# Binding the strands and loops of a flavin reductase-like domain

How does a small protein grip a surface that mixes exposed backbone, nonpolar side chains and arginines? Backbone groups that give up water need new hydrogen-bond partners, nonpolar patches need a matching shape, and arginine combines a positive tip with a hydrocarbon stem. This site on a flavin reductase-like domain-containing protein from Planctomycetota poses all three problems.

Target sequence: MQEHGLLLSSAGADGRPNVMAVGWGCPGVIWGRPVFVVLVRPSRFTFGNIEATGEFVVNVPGDDMHETCMYCGTKSGRDVDKFAERGLEAVAAETVGAPLIGQCVRHYECRVVHRNDVVDAAIDAEIRSQAYAKGDFHRLYYGQVLRTAARE

Starting minibinder, 91 residues: GYRVIDEEKLKKYAKGIKNPALAQLYTLVILMPINAKKLLKLLKKYSKGDTPFSKKAKEFLELVEKKGAKTLSEIEEAFFEFQEEYEKKNQ

Predicted structure:
């Protein structure tokens, strides 16, 4: 996994872009498909966007983007345009309505093919106490990778 | 320059995987969010073990070195060739 985490971009039904940090993603092959699994809390603005569109982009930041990742991870995107605040370039994706982040070095365009929630009754007690003491259980989005691009 | 792998290619090669070691290699080479330098370092590291995945990684690394592949595009192209040849021989 890369050292600075990932940036998850989305757009609402109205096309308004948003970005949040995620600590890591889980890529793999599931159902004979390339899938990138991301976890999003219901309290995050991104959650509404993915619920509305079923689409997102996973962006790999460059080594010089550490402060941007920290900002996106600690700042609520609910009332803040993180693209404008950090000068991020929203670039139209090829296969989804969510934008690429132009400054990032790698992109995965994803369409949700399955979703499920972290189940309170099933989660390990230590993980629950560390991640969900106040609820807000993540939804897992299984995003089929429709296209990936990288700068060389 | 950008290297791009489109939906048709991603799906084609994912659909054909019936070998767990090959699925792990697809994930490492095609899907992991790492650059070419780190990918090659990991391939070399994993090639030194004696698990089914390590043996597959060693076979693939030999092809990568034979072709002189150094960029993500080159390594990924080598992987799709590797996967096609391996799947044909093992069906």
């Amino acid at each position: 996994m890369q050292e600075h985490g990932l940036l998850l971009s989305s757009a609402g039904a109205d096309g308004r872009p948003n970005v949040m940090a995620v600590g890591w993603g889980c890529p793999g092959v599931i159902w004979g498909r390339p899938v990138f699994v991301v976890l999003v809390r219901p309290s995050r603005f991104t959650f509404g966007n993915i619920e509305a569109t079923g689409e997102f982009v996973v962006n790999v930041p460059g080594d010089d983007m550490h402060e941007t990742c920290m900002y996106c991870g600690t700042k609520s995107g609910r009332d803040v345009d993180k693209f404008a605040e950090r000068g991020l370039e929203a670039v139209a994706a090829e296969t989804v309505g969510a934008p690429l982040i132009g400054q990032c070095v790698r992109h995965y365009e994803c369409r949700v093919v399955h979703r499920n929630d972290v189940v309170d009754a099933a989660i390990d007690a230590e993980i629950r106490s560390q991640a969900y003491a106040k609820g807000d259980f993540h939804r897992l989005y299984y995003g089929q990778v429709l296209r990936t691009a990288a700068r060389e | 320059g950008y290297r791009v792998i489109d939906e048709e290619k991603l799906k084609k090669y994912a659909k054909g995987i019936k070998n767990p070691a090959l699925a792990q290699l697809y994930t490492l080479v095609i899907l992991m969010p790492i650059n070419a330098k780190k990918l090659l370092k990991l391939l070399k590291k994993y090639s030194k073990g004696d698990t089914p995945f390590s043996k597959k990684a060693k076979e693939f690394l030999e092809l990568v070195e034979k072709k002189g592949a150094k960029t993500l595009s080159e390594i990924e192209e080598a992987f799709f060739e590797f996967q096609e040849e391996y799947e044909k021989k093992n069906q």

Every structure and every mutation's effect here is computed by a predictive model, not measured. Each mutant is built on the best design so far, called the reference, and compared with it.

At the start, the binder's N-terminal strand and the beginning of helix 1 make backbone hydrogen bonds along the target from Leu146 to Glu152. Helix 2 and the following loop cover target Pro27, Gly28, Pro34 and Tyr108, while helix 5 meets target Arg106 and Glu152.

## The nonpolar patch and its flanking helices

The L31S mutant shows a large loss of predicted affinity. Binder Leu31, at the end of helix 2, rests against target Pro27, Gly28 and Pro34, and its backbone hydrogen-bonds to target Tyr108. Small, polar serine probably leaves that nonpolar surface uncovered, though the mutant yields no reliable complex to inspect.

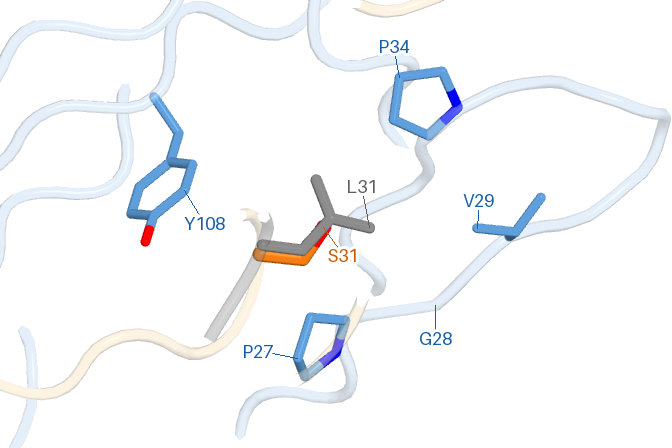
L31S beside target Pro27, Gly28, Pro34 and Tyr108, with the old side chain gray, the new one orange and target residues blue. Each close-up shows one of several predicted models, with close polar atoms joined by dashes; the description keeps to bonds found in a majority of the models.

Next to the reference, A14N/S73P is predicted to bind far worse. Binder Ala14 in helix 1 touches target Arg33, and binder Ser73 in helix 5 hydrogen-bonds to target Glu152. Asparagine may crowd the first contact, while proline removes the hydroxyl and backbone NH at the second. The mutant cannot be placed confidently, and either change could be responsible.

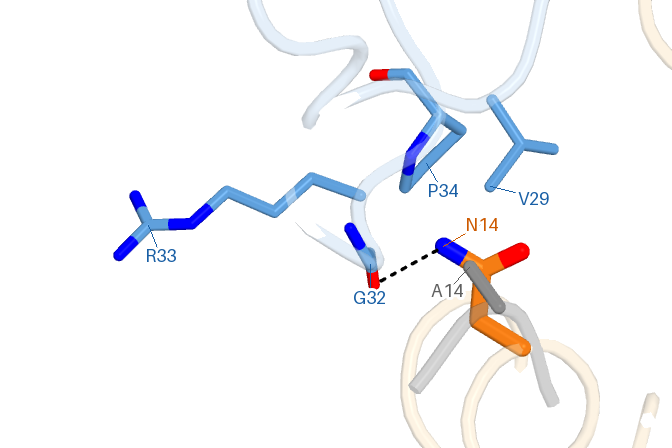
A14N near target Gly32, Arg33 and Pro34.

For the binder carrying L31F/E76R, computed association is strongly disfavored, with no dependable bound arrangement. Phenylalanine keeps binder position 31 nonpolar, but its rigid ring may not fit where leucine does. In helix 5, Glu76 forms a salt bridge with target Arg106, so arginine there swaps an opposite charge for a like one. The two effects cannot be separated.

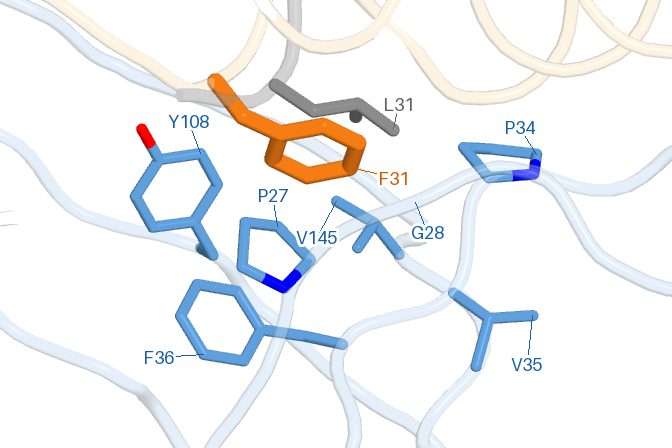
L31F among target Pro27, Pro34, Phe36 and Tyr108.

With A14N/P33L in place, predicted binding falls sharply and the binder's position becomes uncertain. Binder Pro33, in the loop after helix 2, nestles against target Met1, Leu6 and Tyr108. Its ring restricts the backbone and may hold the loop in shape. A14N is present again, however, so the loss cannot be pinned on the loop.

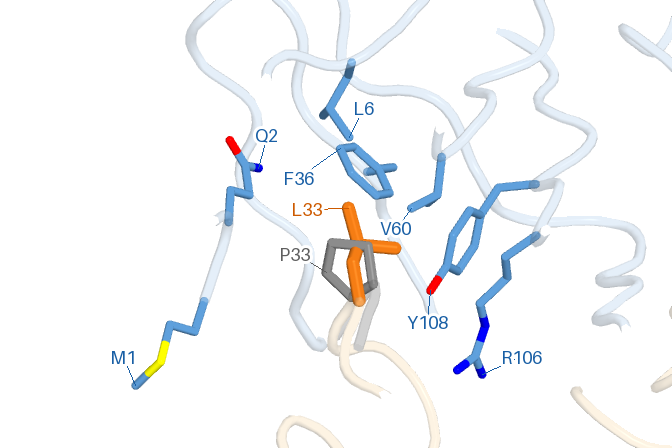
P33L near target Met1, Leu6, Phe36 and Tyr108.

L10E brings a large drop in predicted affinity. Binder Leu10 extends from helix 1 to lie against target Val145, Arg147 and Thr148. A nearby arginine might seem to invite glutamate, but no convincing complex forms. This spot probably calls for nonpolar packing, where a carboxylate would pay heavily for shedding water.

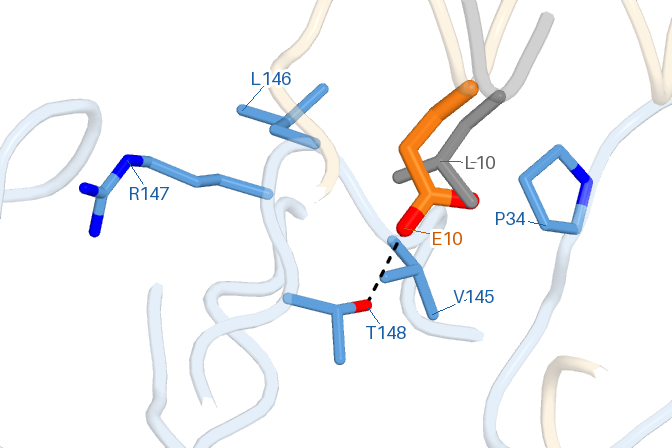
L10E facing target Val145, Arg147 and Thr148.

## The paired strand, helix 1 and neighboring contacts

Compared with the reference, R3Y/E8K is predicted to bind better, and both mutations are kept. Binder position 3 retains its backbone hydrogen bond with target Ala150 but stops leaning on target Glu152. Binder position 8, in helix 1, has no lasting target contact as either residue. Elsewhere, binder Val29 gains a backbone hydrogen bond to target Arg106, and binder Ile5 loses its packing against target Thr148. Tyrosine suits strands and may steady the pairing, but neither mutation is tested alone.

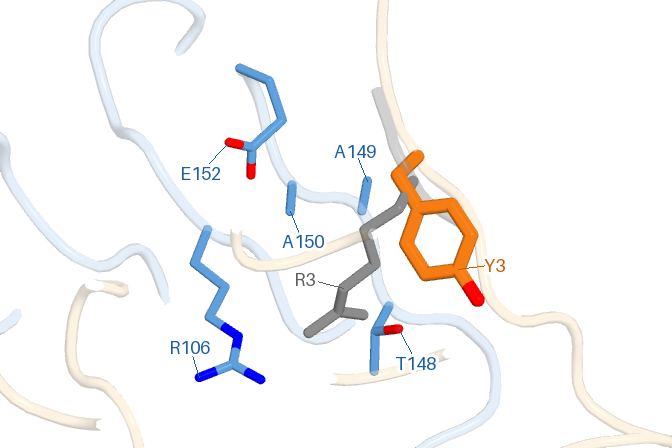
R3Y alongside target Ala149, Ala150 and Glu152.

For the binder carrying K11R, modelled association is favored, making it the new reference. Binder Lys11 in helix 1 only grazes target Gly32, Pro34 and Gln144, whereas arginine settles against target Arg33. Both partners are positive, but arginines can stack their flat guanidinium groups and lay their stems together, which may outweigh the repulsion.

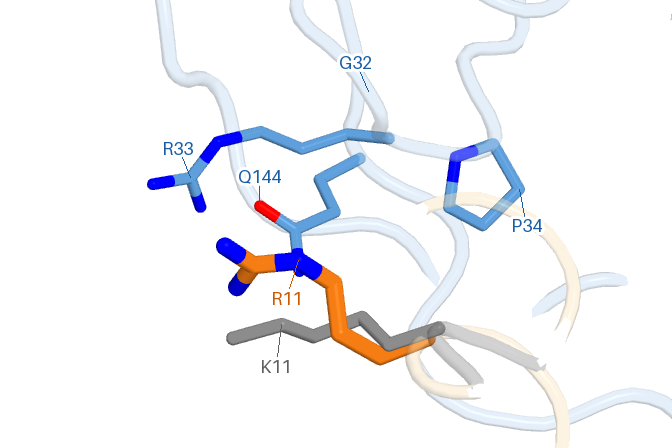
K11R next to target Gly32, Arg33, Pro34 and Gln144.

With R11K/T27V in place, predicted binding drops steeply. Back as lysine, binder position 11 stays near the charge of target Arg33 but loses the packing. In helix 2, Val27 covers target Pro27 and Gly28 as threonine did, while binder Met32 loses touch with target Pro27. Undoing K11R probably contributes, and removing the threonine hydroxyl may add to the cost.

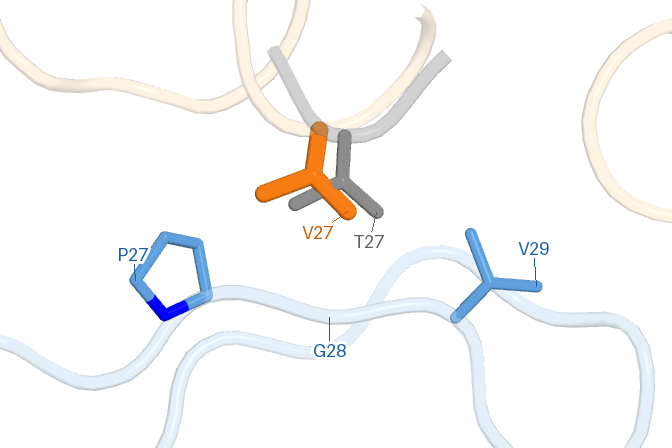
T27V against target Pro27, Gly28 and Val29.

The E7R/P33L mutant suffers a large loss of predicted affinity. Binder Arg7 in helix 1 keeps glutamate's contacts with target Leu146 but brings positive charge near target Arg111. Binder Leu33 reaches target Val60 as well as Leu6, Phe36 and Tyr108, yet its neighbors let go: Met32 leaves target Pro27, and Ile34 loses its backbone hydrogen bond to target Arg106. Repulsion and a distorted loop are both plausible causes.

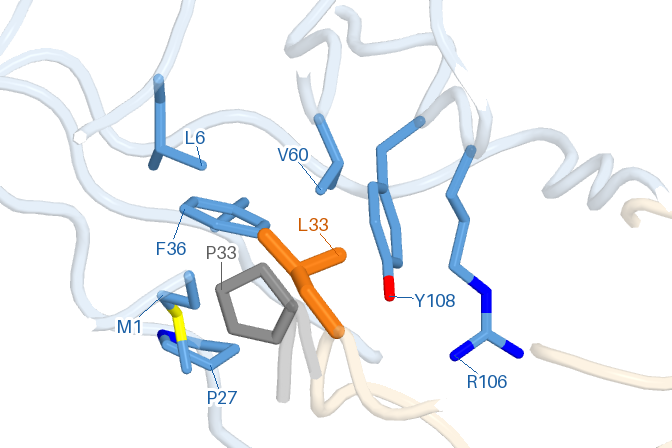
P33L with target Leu6, Phe36, Val60 and Tyr108.

Next to the reference, V4L/A14K is expected to bind far worse, and its bound geometry is unresolved. In the reference, the binder's strand residue Val4 lies against target Arg147, and its Ala14 against target Arg33 and Pro34. Leucine favors strands less than valine does, while lysine adds bulk and positive charge beside an arginine. Either could spoil the fit.

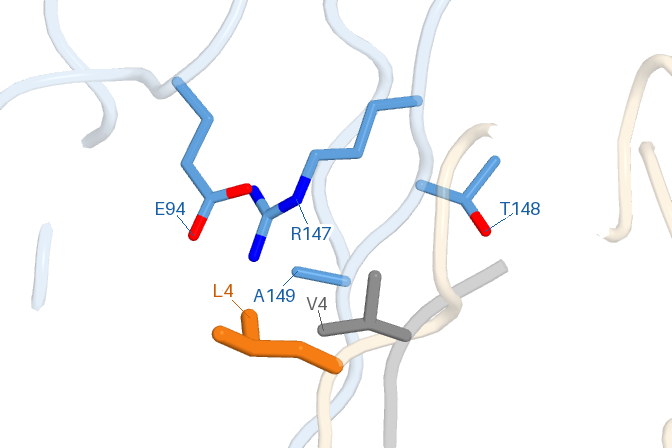
V4L near target Arg147, Thr148 and Ala149.

## The rim and the supporting helices

For the binder carrying K38E, computed association is disfavored. This helix 3 position merely brushes target Met1 before and after the charge reversal, so the contacts do not explain the decline.

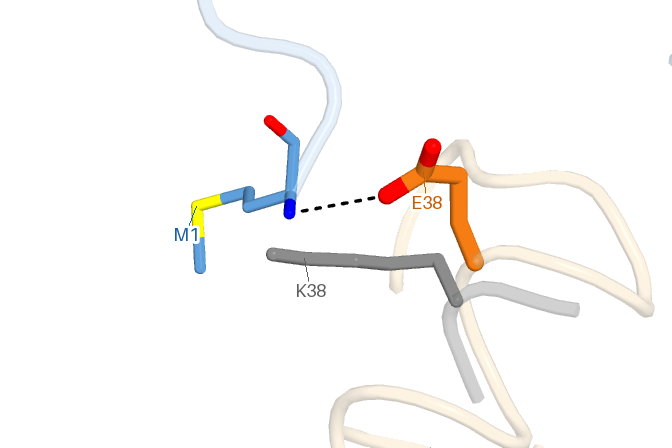
K38E near target Met1.

With R11P in place, predicted binding falls a long way. The binder's packing against target Arg33 disappears, leaving only glancing contact with target Gly32 and Pro34. Proline also lacks the backbone NH used in helical hydrogen bonds, so it may disturb helix 1 as well.

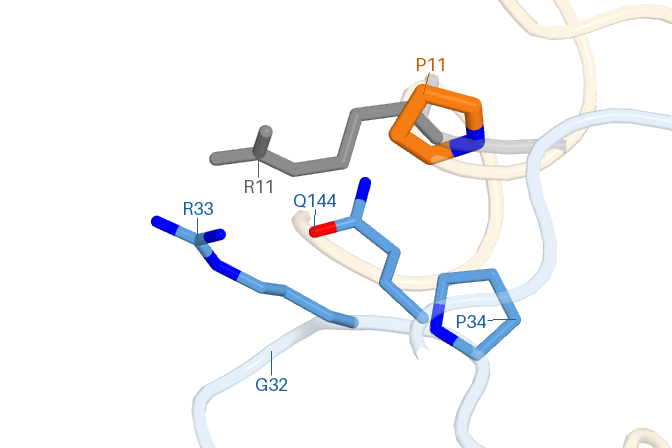
R11P beside target Gly32, Arg33 and Pro34.

K56L/A78L gives a gain in predicted affinity and becomes the reference. Neither binder position, in helices 4 and 5 respectively, holds a stable contact with the target before or after. The leucines might improve the binder's own packing, but the interface offers no explanation.

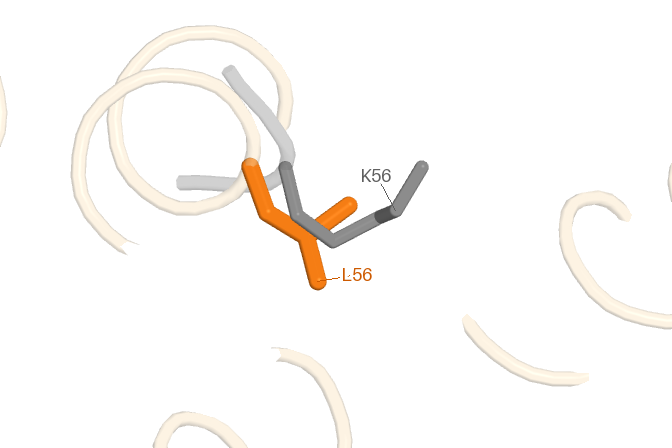
K56L, with no target residue close enough to draw.

Against this reference, Y3R/E7F is predicted to bind far worse. Both binder positions keep their backbone hydrogen bonds and add packing, Arg3 against target Glu152 and Phe7 against target Gln144. However, binder Thr71 and the backbone of Ser73 lose hydrogen bonds to target Glu152, and binder Pro33 slips off target Tyr108. The local gains may come at the expense of the overall fit.

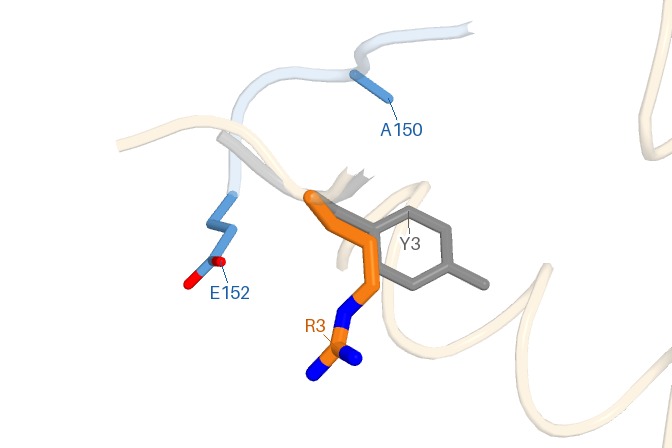
Y3R beside target Ala150 and Glu152.

For the binder carrying K41E/F82Y, modelled association is less favorable. These positions in helices 3 and 5 have no persistent target contact in either form. Binder Thr71 loses its hydrogen bond to target Glu152, perhaps through an indirect shift, but the cause is unclear.

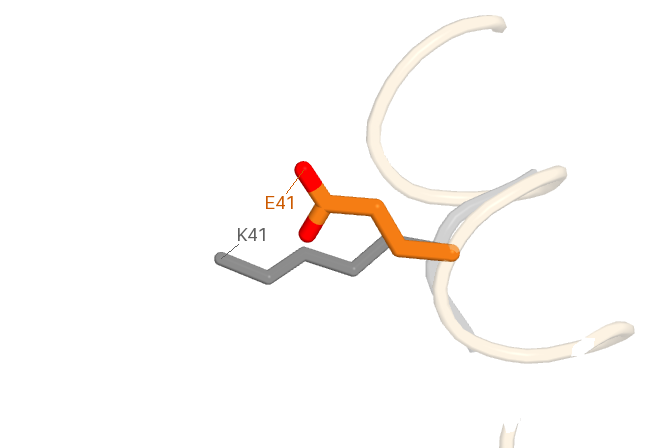
K41E, with no target residue near enough to show.

## Around the target's arginines and C-terminal strand

With L40K/E76N in place, predicted binding rises, and both mutations are carried forward. Binder Asn76 gives up glutamate's salt bridge and only skims target Arg106, while binder position 40 in helix 3 still makes no steady contact. Binder Gly1 regains a backbone hydrogen bond with target Glu152, though some packing by binder Tyr2, Leu10 and Pro33 is lost. The contacts do not explain the gain, but the salt bridge appears dispensable in this combination.

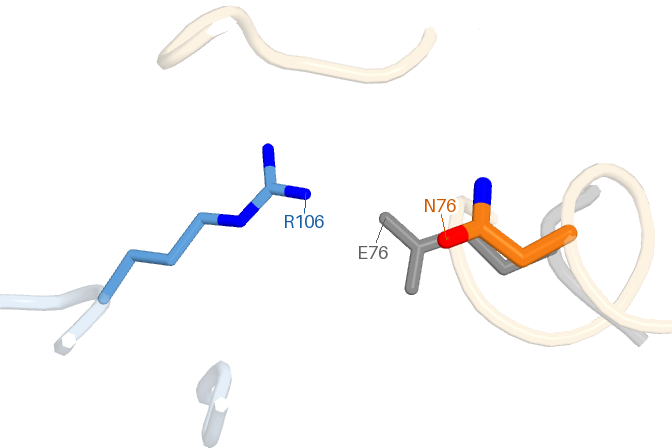
E76N facing target Arg106.

L10W/M32E produces a large loss of predicted affinity, with no trustworthy placement on the target. Binder Leu10 fits against target Val145 and Arg147, where tryptophan may be too bulky. Binder Met32 lies on target Met1 and Pro27 while its backbone hydrogen-bonds to target Arg106 and Tyr108. Glutamate is probably a poor substitute in that nonpolar setting, though either mutation could account for the loss.

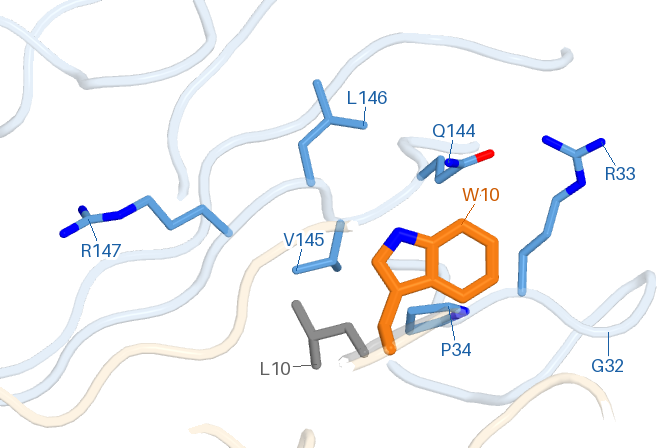
L10W among target Pro34, Val145 and Arg147.

Relative to the reference, Y3D/R11D is predicted to bind far worse. Binder Asp3 keeps the backbone hydrogen bond with target Ala150, but aspartate is a poor strand former and brings negative charge toward target Glu152, which loses hydrogen bonds with binder Gly1 and Ser73. Binder Asp11 loses arginine's packing against target Arg33 and its hydrogen bond to the backbone of target Gly32. No salt bridge replaces them, perhaps because aspartate is too short.

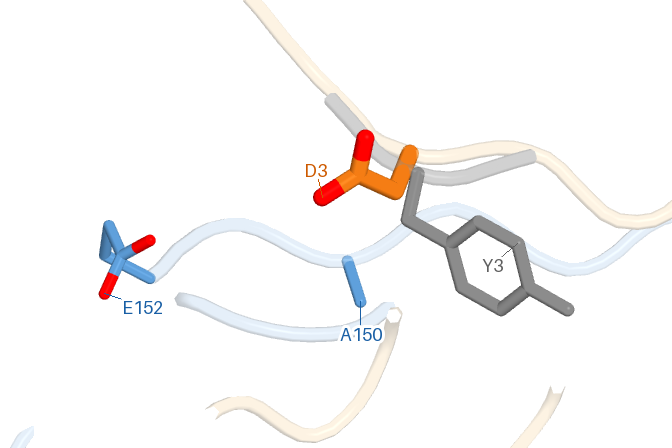
Y3D near target Ala150 and Glu152.

## The interface as a whole

The best design carries R3Y/E8K/K11R/L40K/K56L/E76N/A78L. It is predicted to bind far better than the starting design, and its interface is modelled with confidence.

Final sequence: GYYVIDEKKLRKYAKGIKNPALAQLYTLVILMPINAKKLKKLLKKYSKGDTPFSKLAKEFLELVEKKGAKTLSEINELFFEFQEEYEKKNQ

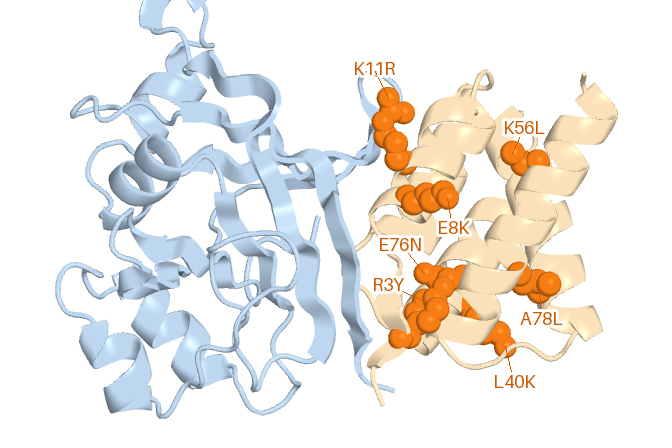
The final complex, with the target pale blue, the binder pale orange and side chains that differ from the start as orange spheres.

The predictions favor a binder that pairs backbone to backbone with the target's C-terminal stretch through binder positions 1, 3, 5 and 7. Strand-friendly side chains such as Tyr3 and Val4 appear to suit this pairing. Along helix 1, the preferred design has a medium-sized nonpolar residue at 10, arginine at 11 to lie against target Arg33, and a small alanine at 14. Arg11 has the clearest support among the gains, since it is the only one obtained by a single mutation.

At the end of helix 2 and in the next loop, the predictions favor binder Leu31, Met32 and Pro33. These nonpolar side chains cover the surface around target Pro27, Pro34 and Tyr108, while the surrounding binder backbone hydrogen-bonds to target Arg106 and Tyr108. In helix 5, binder Leu72 rests on target Arg106 and the small, polar Ser73 holds target Glu152, but position 76 need not be acidic.

The changes most clearly disfavored in the binder are serine at 31, glutamate at 10, proline at 11 and, less severely, glutamate at 38. Paired mutations also suggest caution with larger residues at 14, bulky rings at 10 or 31, charge at 32 and replacement of Pro33. For this target, the predictions appear to favor close packing and satisfied backbone groups over simply placing an acid beside each arginine.